# Fitting a nanobody to a crystallin Greek key domain

A phenylalanine on a β-strand offered a binder both an aromatic ring to lean against and a backbone to hydrogen-bond with. It belonged to the target, a beta/gamma crystallin 'Greek key' domain-containing protein from Euteleostomi. All structures and binding effects described here were computed, not measured.

Target sequence: MSKTTSPTNMNMGRITFYEDRNFMGRSWDCMGDCPDMHSYLSRCHSCRVHSGCFMVYDQANYMGNAYFMRRGEYGDYMNMFGWSSYIRSCRMIPMVKMSKSLYL

Starting nanobody: QVQLQESGGGLVQAGGSLRLSCAASGTISSDDDMGWYRQAPGKQREWVAGIIGEDLLIYADFVKGRFTISRDNAKNTVFLQMNSLKPEDTAVYYCNRMEPDPDSRPIPWGKGTQVTVSS

The two are predicted to dock like this:
Amino acid sequence: MSKTTSPTNMNMGRITFYEDRNFMGRSWDCMGDCPDMHSYLSRCHSCRVHSGCFMVYDQANYMGNAYFMRRGEYGDYMNMFGWSSYIRSCRMIPMVKMSKSLYL
Amino acid sequence: QVQLQESGGGLVQAGGSLRLSCAASGTISSDDDMGWYRQAPGKQREWVAGIIGEDLLIYADFVKGRFTISRDNAKNTVFLQMNSLKPEDTAVYYCNRMEPDPDSRPIPWGKGTQVTVSS
């Protein structure tokens, strides 16, 4: 059924946030910027970056601590980052320089 | 284990400049994502700037072109050039890795370097 051509066919970012560790519980997908995660999930313990790259922040409105997240699975990111708070906002990075191809 | 040592802070008048340094005692790859953070008294630590991979520089909105992050891979050192300093920039400044490494533990925070901007 579908035509694959789209003006967003390129490196659209996608990140899924999960309520519980190890990708359990309710989830929510973000394909752009989110100024306040509490609009969608009251808690968030894990996430997956499926495509693109994201800055993630521990306060709303892109404030506070931040990490740069590439494609990957983050089953217990608070422990991995050393954060005491959930991700509260995120921003999709329009990565024309995906030097992460060094990882691939 | 990598240890981080920040330096270069001090007391400066508003409008002045400082250059912070972050030296790592272990091996940090030339394409590790590194960032600067700051924490003022009674506030949470906040991200200031990042150098992503070899050459992508990103900055928090409040920086507004006043700071420049850079690194010298031969010396295993990351820098933050701070110009046009304002009193609200007063904080302890820290560096750290900006990406999780699933195969490594987080790098412990250093002691930081105090920046005090007087009006």
């Amino acid at each position: 059924m579908s035509k694959t051509t789209s003006p967003t066919n390129m490196n659209m970012g996608r990140i899924t946030f999960y309520e519980d560790r190890n990708f359990m519980g309710r989830s929510w997908d973000c394909m752009g910027d989110c100024p306040d995660m509490h609009s969608y999930l009251s808690r968030c313990h894990s996430c997956r970056v499926h495509s693109g790259c994201f800055m993630v922040y521990d306060q709303a409105n892109y404030m506070g601590n931040a990490y740069f997240m590439r494609r990957g699975e983050y089953g217990d990111y608070m422990n991995m980052f050393g954060w005491s708070s959930y991700i509260r906002s995120c921003r999709m990075i329009p990565m024309v320089k995906m030097s992460k191809s060094l990882y691939l | 284990q990598v240890q981080l040592q920040e330096s270069g802070g001090g007391l400066v008048q508003a409008g002045g400049s400082l250059r912070l340094s972050c030296a790592a005692s272990g091996t940090i790859s030339s394409d590790d994502d590194m960032g600067w953070y700051r924490q003022a008294p009674g506030k949470q630590r906040e991200w200031v700037a990042g150098i992503i991979g070899e050459d992508l520089l990103i900055y928090a909105d409040f920086v507004k072109g006043r700071f420049t992050i850079s690194r010298d891979n031969a010396k295993n050192t990351v820098f933050l050039q701070m110009n046009s300093l304002k009193p609200e920039d007063t904080a302890v400044y820290y560096c750290n890795r900006m990406e999780p490494d699933p195969d490594s533990r987080p790098i412990p925070w250093g002691k930081g370097t105090q920046v005090t901007v007087s009006s």

Numbering is sequential along each chain, with no antibody scheme applied. That phenylalanine, target Phe68, met binder Ile52 in CDR2 and paired with the backbone of binder Met98 in CDR3. Binder Pro100 lay against target Tyr67, Tyr74, Met80 and Phe81, while binder Asp33 and Glu99 formed salt bridges with target Arg70. The nanobody's framework also took part, with Tyr37, Glu46 and Trp47 lying along target Gly64 and Ala66.

Each candidate was made from, and compared with, the best design so far, called the parent. Substitutions were carried forward only when a candidate became the new parent.

## The CDR2 and CDR3 contacts

The first candidate combined P100N and P106T in CDR3 and was expected to be a far weaker binder. Binder Pro100 had rested on the target's aromatic patch, and Pro106 had grazed target Asn79, Met80 and Gly82. The candidate could not be placed reliably, so its contacts were unknown. A polar asparagine plausibly suited that patch poorly, and losing both prolines may have loosened the loop.

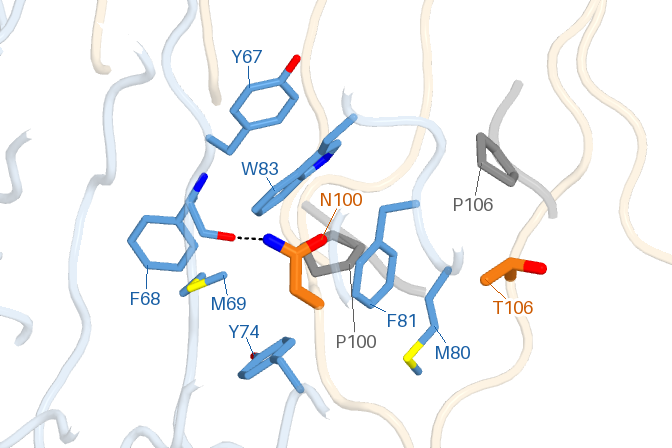
P100N and P106T near target Tyr67, Tyr74, Met80 and Phe81, with old side chains in gray, new ones in orange and target residues in blue. Here and below, any dashes link polar atoms that lie close in one sampled model; the description keeps to bonds found in a majority of the models.

With I52P and I58T in CDR2, the nanobody was far less likely to bind, by the model. Its Ile52 had covered target Phe68, and its Ile58 target Met55. No dependable arrangement emerged for the candidate. Proline can distort a strand and threonine offers less nonpolar surface, so either could have been responsible.

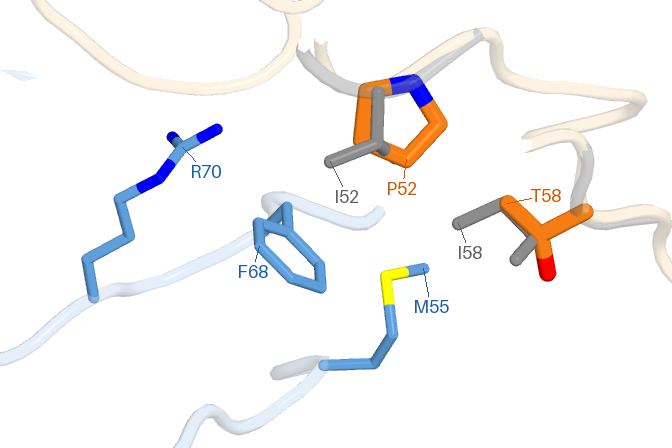
I52P and I58T laid onto the parent's pose, beside target Met55, Phe68 and Arg70.

L57T in CDR2 and S104G in CDR3 gave a candidate expected to be a stronger binder. Neither original residue had held a steady contact. Binder Thr57 now hydrogen-bonded to target Ser101 and paired backbones with target Leu102, in keeping with threonine's polarity and preference for extended conformations. Binder Gly104 brushed target Asn79 and Met80, and framework Asp61 reached target Leu104. Neither substitution was tested alone, and both passed into the new parent.

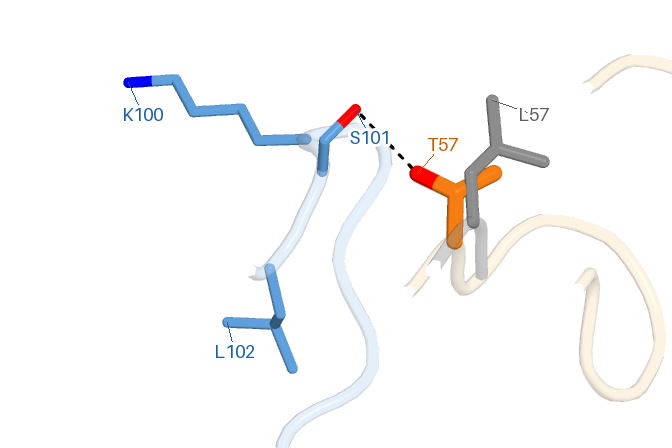
L57T beside target Lys100, Ser101 and Leu102.

The CDR3 pair M98W and P100V made binding much less likely in the model. Binder Trp98 lay against target Tyr67 and Phe68, but lacked methionine's contact with target Met55 and its backbone bond to Phe68. Binder Val100 had no lasting hold on the aromatic patch, and framework and CDR2 contacts were lost too. The bulky indole may have pushed the loop out of register.

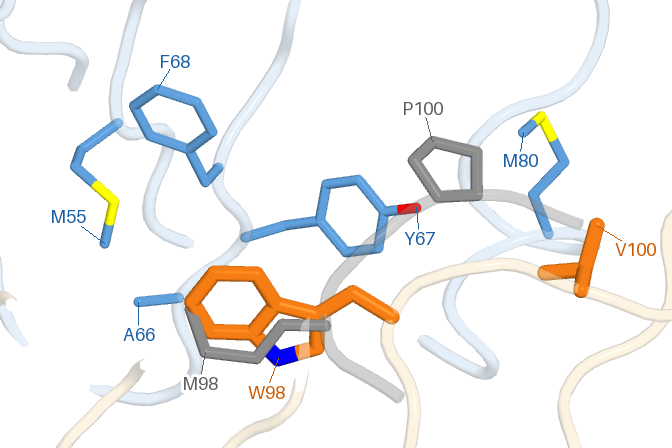
M98W and P100V near target Met55, Tyr67, Phe68 and Met80, with the parent laid onto the new pose.

## Charged positions and neighboring loop residues

A candidate carrying D33F in CDR1 and R105D in CDR3 was expected to bind more weakly. Binder Phe33 exchanged the salt bridge with target Arg70 for contact with target Phe68 and Met98, while binder Asp105 lost arginine's faint touch on target Met80. Binder Ile52 also left Phe68, and Thr57 lost its bond to target Ser101, suggesting that the new ring crowded CDR2.

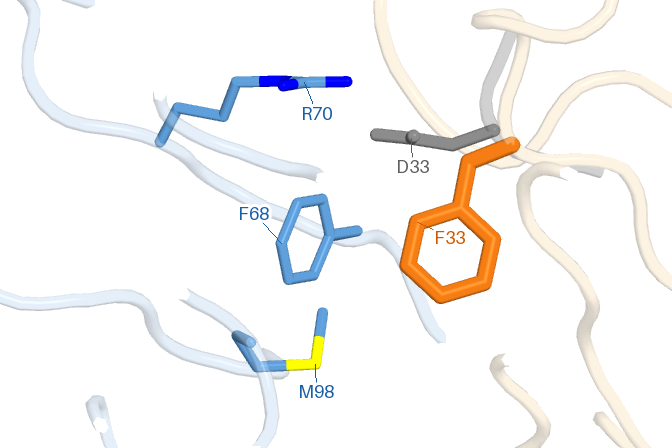
D33F beside target Phe68, Arg70 and Met98.

D55S in CDR2 with P100I in CDR3 left the modelled likelihood of binding about the same. Binder Ile100 met target Tyr74, Met80 and Phe81, so another nonpolar side chain could apparently stand in for proline. Binder Ser55 gave up marginal contacts with target Met98 and Ser99. A new salt bridge from binder Glu99 to target Lys100 may have offset the loss of binder Thr57's hydrogen bonds.

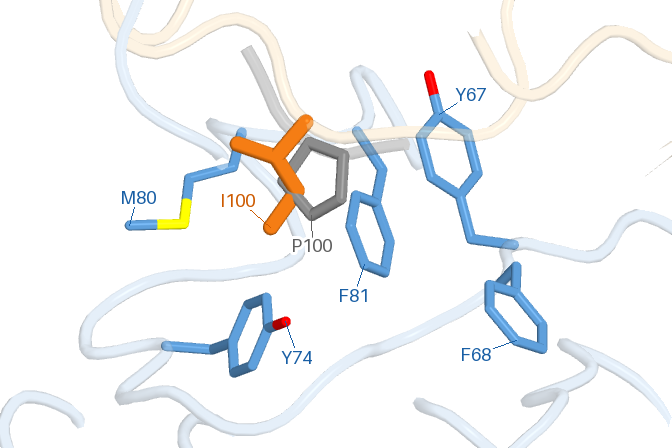
P100I among target Tyr67, Tyr74, Met80 and Phe81.

After M98L and D103R in CDR3, a far weaker binder was expected. Binder Leu98 touched target Phe68 without the former backbone bond or the contact with target Met55, and the framework lost hydrogen bonds to target Gly64 and Ala66. Binder position 103 had no steady contact before or after, so any harm from its charge reversal was probably indirect.

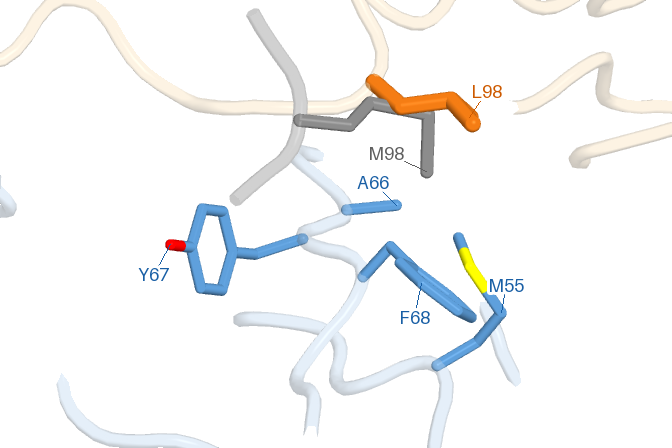
M98L beside target Met55, Ala66, Tyr67 and Phe68.

## CDR2 and the flanks of CDR3

T57N in CDR2 and G104I in CDR3 made the nanobody far less likely to bind, by the model. Binder Asn57 kept the backbone pairing with target Leu102 but lost the bond to target Ser101. Binder Ile104 no longer skimmed target Asn79 and Met80, and binder Leu56 and Asp61 lost contacts as well. A branched residue may have hindered a turn that glycine allowed, though the two effects were not separated.

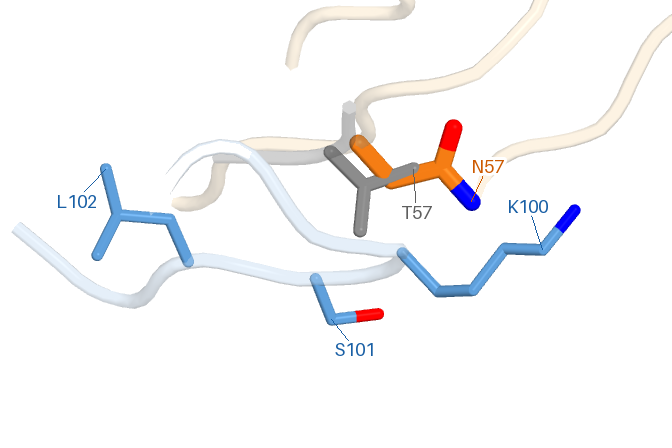
T57N next to target Lys100, Ser101 and Leu102.

Pairing I58V in CDR2 with R97F in CDR3 was expected to weaken binding greatly. The shorter binder Val58 kept target Leu102 but met Phe68 instead of Met55. Binder Phe97, like arginine, only grazed target Tyr67, while framework Glu46 and Trp47 lost their hold on target Gly64. Changing the base of CDR3 may have disturbed how the framework sat.

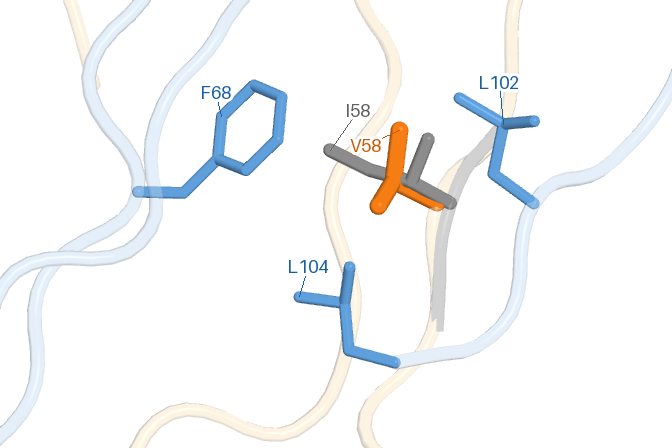
I58V near target Phe68, Leu102 and Leu104, with the parent laid onto the new pose.

The candidate with D55I in CDR2 and G104P in CDR3 was expected to be a much weaker binder. Binder Asp55 had lain lightly against target Met98 and Ser99, and Gly104 against target Asn79 and Met80. The new complex was too uncertain to interpret. Such faint contacts hardly explained the drop, but proline's constrained backbone could have reshaped CDR3.

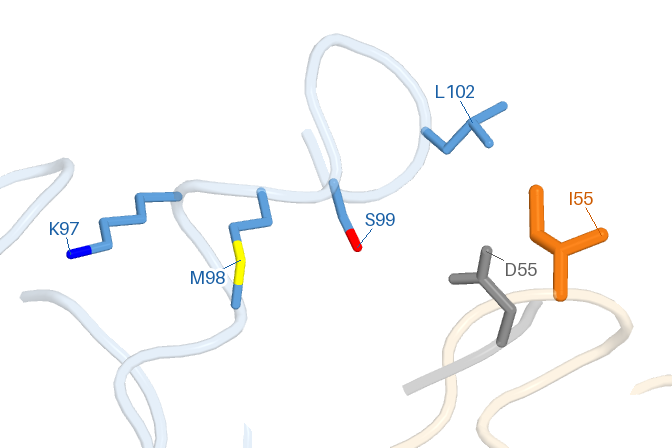
D55I near target Lys97, Met98, Ser99 and Leu102.

At the same positions, D55G and G104A produced a candidate about as likely to bind as the parent, by the model. Binder Gly55 just reached target Lys100, and binder Ala104 made no persistent contact. The aspartate therefore seemed dispensable, and position 104 appeared to tolerate a small side chain.

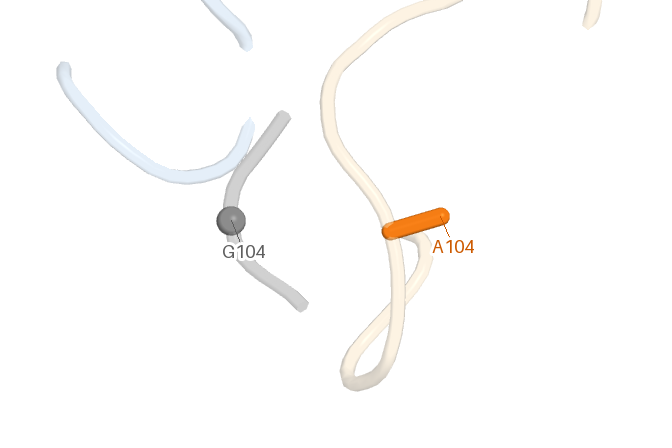
G104A with the parent laid onto the new pose and no target residue close enough to draw.

P100G and P106Y, both in CDR3, were expected to give a far weaker binder. In this parent, Pro100 lay against target Tyr67, Tyr74 and Phe81, and Pro106 against target Phe81 and Gly82. The prediction settled on no trustworthy placement. Glycine had no side chain to offer the patch, and removing both prolines again may have cost the loop its shape.

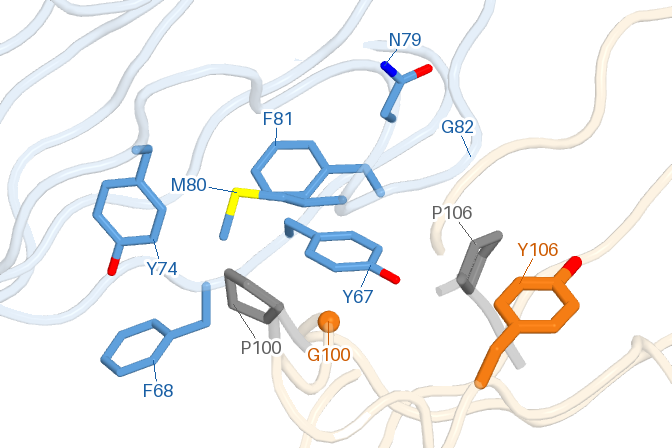
P100G and P106Y laid onto the parent's pose, near target Tyr67, Tyr74, Phe81 and Gly82.

## Around target Met55 and Phe68

With D33A in CDR1 and I58L in CDR2, the candidate was expected to be a stronger binder. Binder Ala33 gave up the salt bridge to target Arg70 and settled against Phe68. Binder Leu58 kept target Met55 and reached Ile93 in place of Leu102. The nanobody shifted, bringing its Asp31, Ile52 and Leu56 to target Arg70, Leu102 and Lys97, respectively, while losing hydrogen bonds to target Gln59 and Ser101. A better nonpolar fit plausibly outweighed the lost polar contacts, although neither substitution could be credited alone. This candidate became the parent.

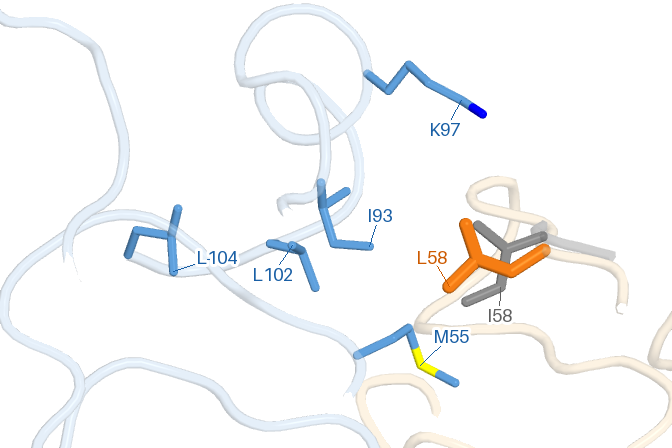
I58L among target Met55, Ile93, Lys97 and Leu102.

L56V and L58V shortened two CDR2 side chains, with little change in expected binding strength. Binder residue 56 moved from target Ile93 and Lys97 to target Met98, and binder Val58 retained only a light touch on target Met55 and Ile93. This surface seemed to accept smaller aliphatic residues.

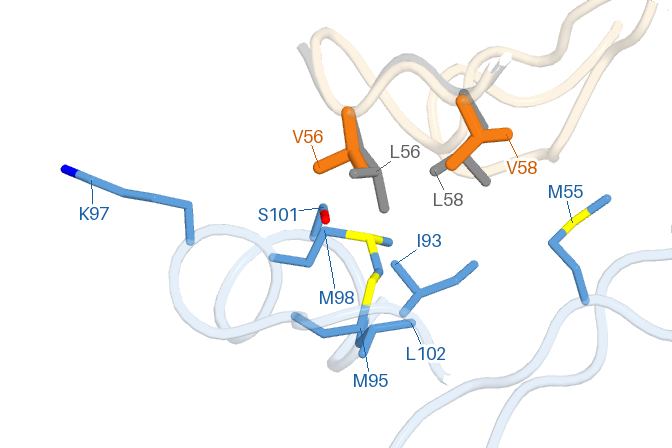
L56V and L58V near target Met55, Ile93, Lys97 and Met98.

Combining D55G in CDR2 with M98L in CDR3 left binding about equally likely, by the model. Binder position 55 remained without a steady partner. Binder Leu98 preserved methionine's contacts with target Met55 and Phe68, including the backbone bond. The earlier drop with M98L may thus have reflected D103R or the different parent.

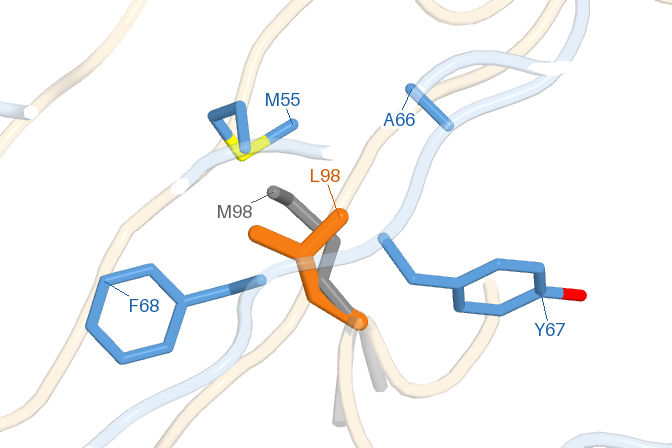
M98L against target Met55, Ala66, Tyr67 and Phe68.

The CDR1 substitutions D32V and A33P were expected to yield a binder of similar strength. Binder position 32 stayed out of steady contact, and Pro33 leaned on target Phe68 as alanine had, consistent with a compact nonpolar residue suiting that ring. Framework Gln44 regained its bond to target Gln59, while binder Pro100 lost touch with target Tyr74.

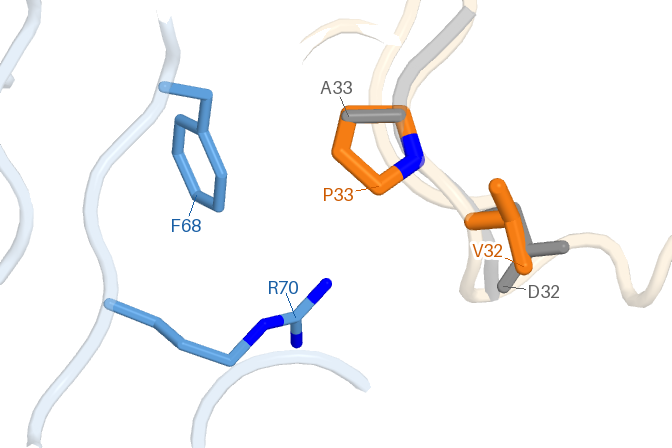
D32V and A33P beside target Phe68 and Arg70.

For A33M in CDR1 with P100Y in CDR3, the modelled chance of binding was essentially unchanged. Binder Met33 maintained the contact with target Phe68, although binder Met98 no longer pressed against that residue. Binder Tyr100 kept target Met80 and Phe81 but lost Tyr67 and Tyr74. Its ring perhaps buried enough surface to replace proline.

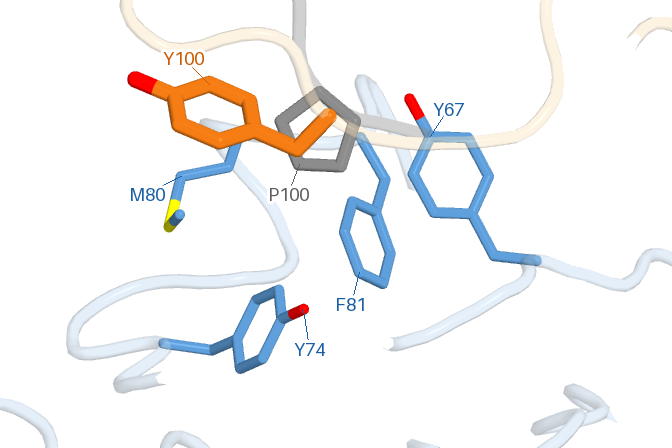
P100Y near target Tyr67, Tyr74, Met80 and Phe81.

D31V in CDR1 and L58V in CDR2 gave a candidate expected to bind about as strongly as the parent. Binder Val31 lost the backbone hydrogen bond with target Arg70, and binder Val58 kept target Met55 but not Ile93. Neither lost contact appeared essential.

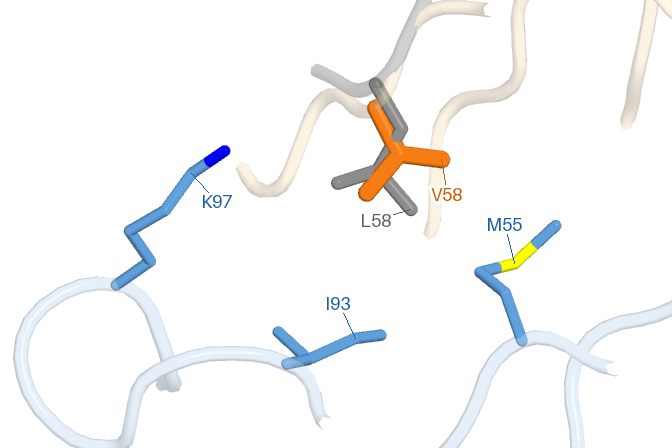
L58V beside target Met55, Ile93 and Lys97.

## The interface as a whole

The best design carried D33A, L57T, I58L and S104G. It was expected to be a far stronger binder than the starting nanobody, and its interface was predicted with confidence.

Final sequence: QVQLQESGGGLVQAGGSLRLSCAASGTISSDDAMGWYRQAPGKQREWVAGIIGEDLTLYADFVKGRFTISRDNAKNTVFLQMNSLKPEDTAVYYCNRMEPDPDGRPIPWGKGTQVTVSS

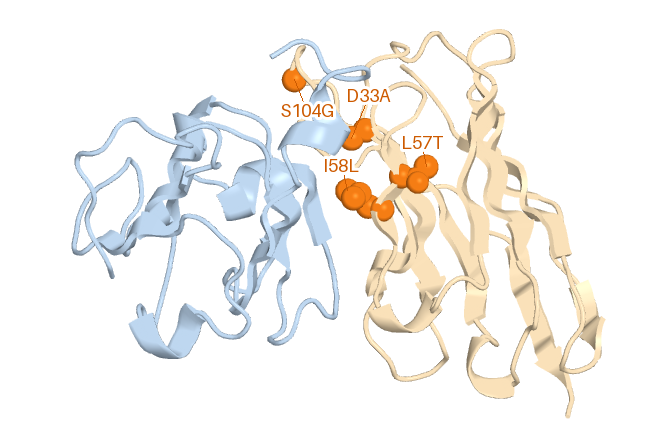
The final complex, with the target in pale blue, the binder in pale orange and the side chains that differ from the start as orange spheres.

The predictions favored nonpolar cover over target Met55, Phe68 and Ile93, supplied by binder Ala33, Trp47, Ile52, Leu56, Leu58 and Met98. In that setting, position 33 also accepted proline or methionine, positions 56 and 58 valine, and position 98 leucine. The target's aromatic patch called for a substantial hydrophobic surface at binder position 100, from proline, isoleucine or tyrosine. Threonine at binder position 57 was favored together with a small residue at 104.

Polar contacts framed this core. Binder Trp47 and Met98 paired backbones with target Gly64 and Phe68, binder Tyr37 bonded to the backbone of target Ala66, and binder Asp61 and Glu99 formed salt bridges with target Arg91 and Arg70.

The predictions disfavored replacing binder Pro100 and Pro106 together, placing isoleucine or proline at 104, or combining proline at 52 with threonine at 58. Candidates bearing Phe33, Phe97, Trp98 or Arg103 also fared worse, the last three while losing framework contact with target Gly64. Because substitutions came in pairs, these cautions apply most firmly to the combinations tried.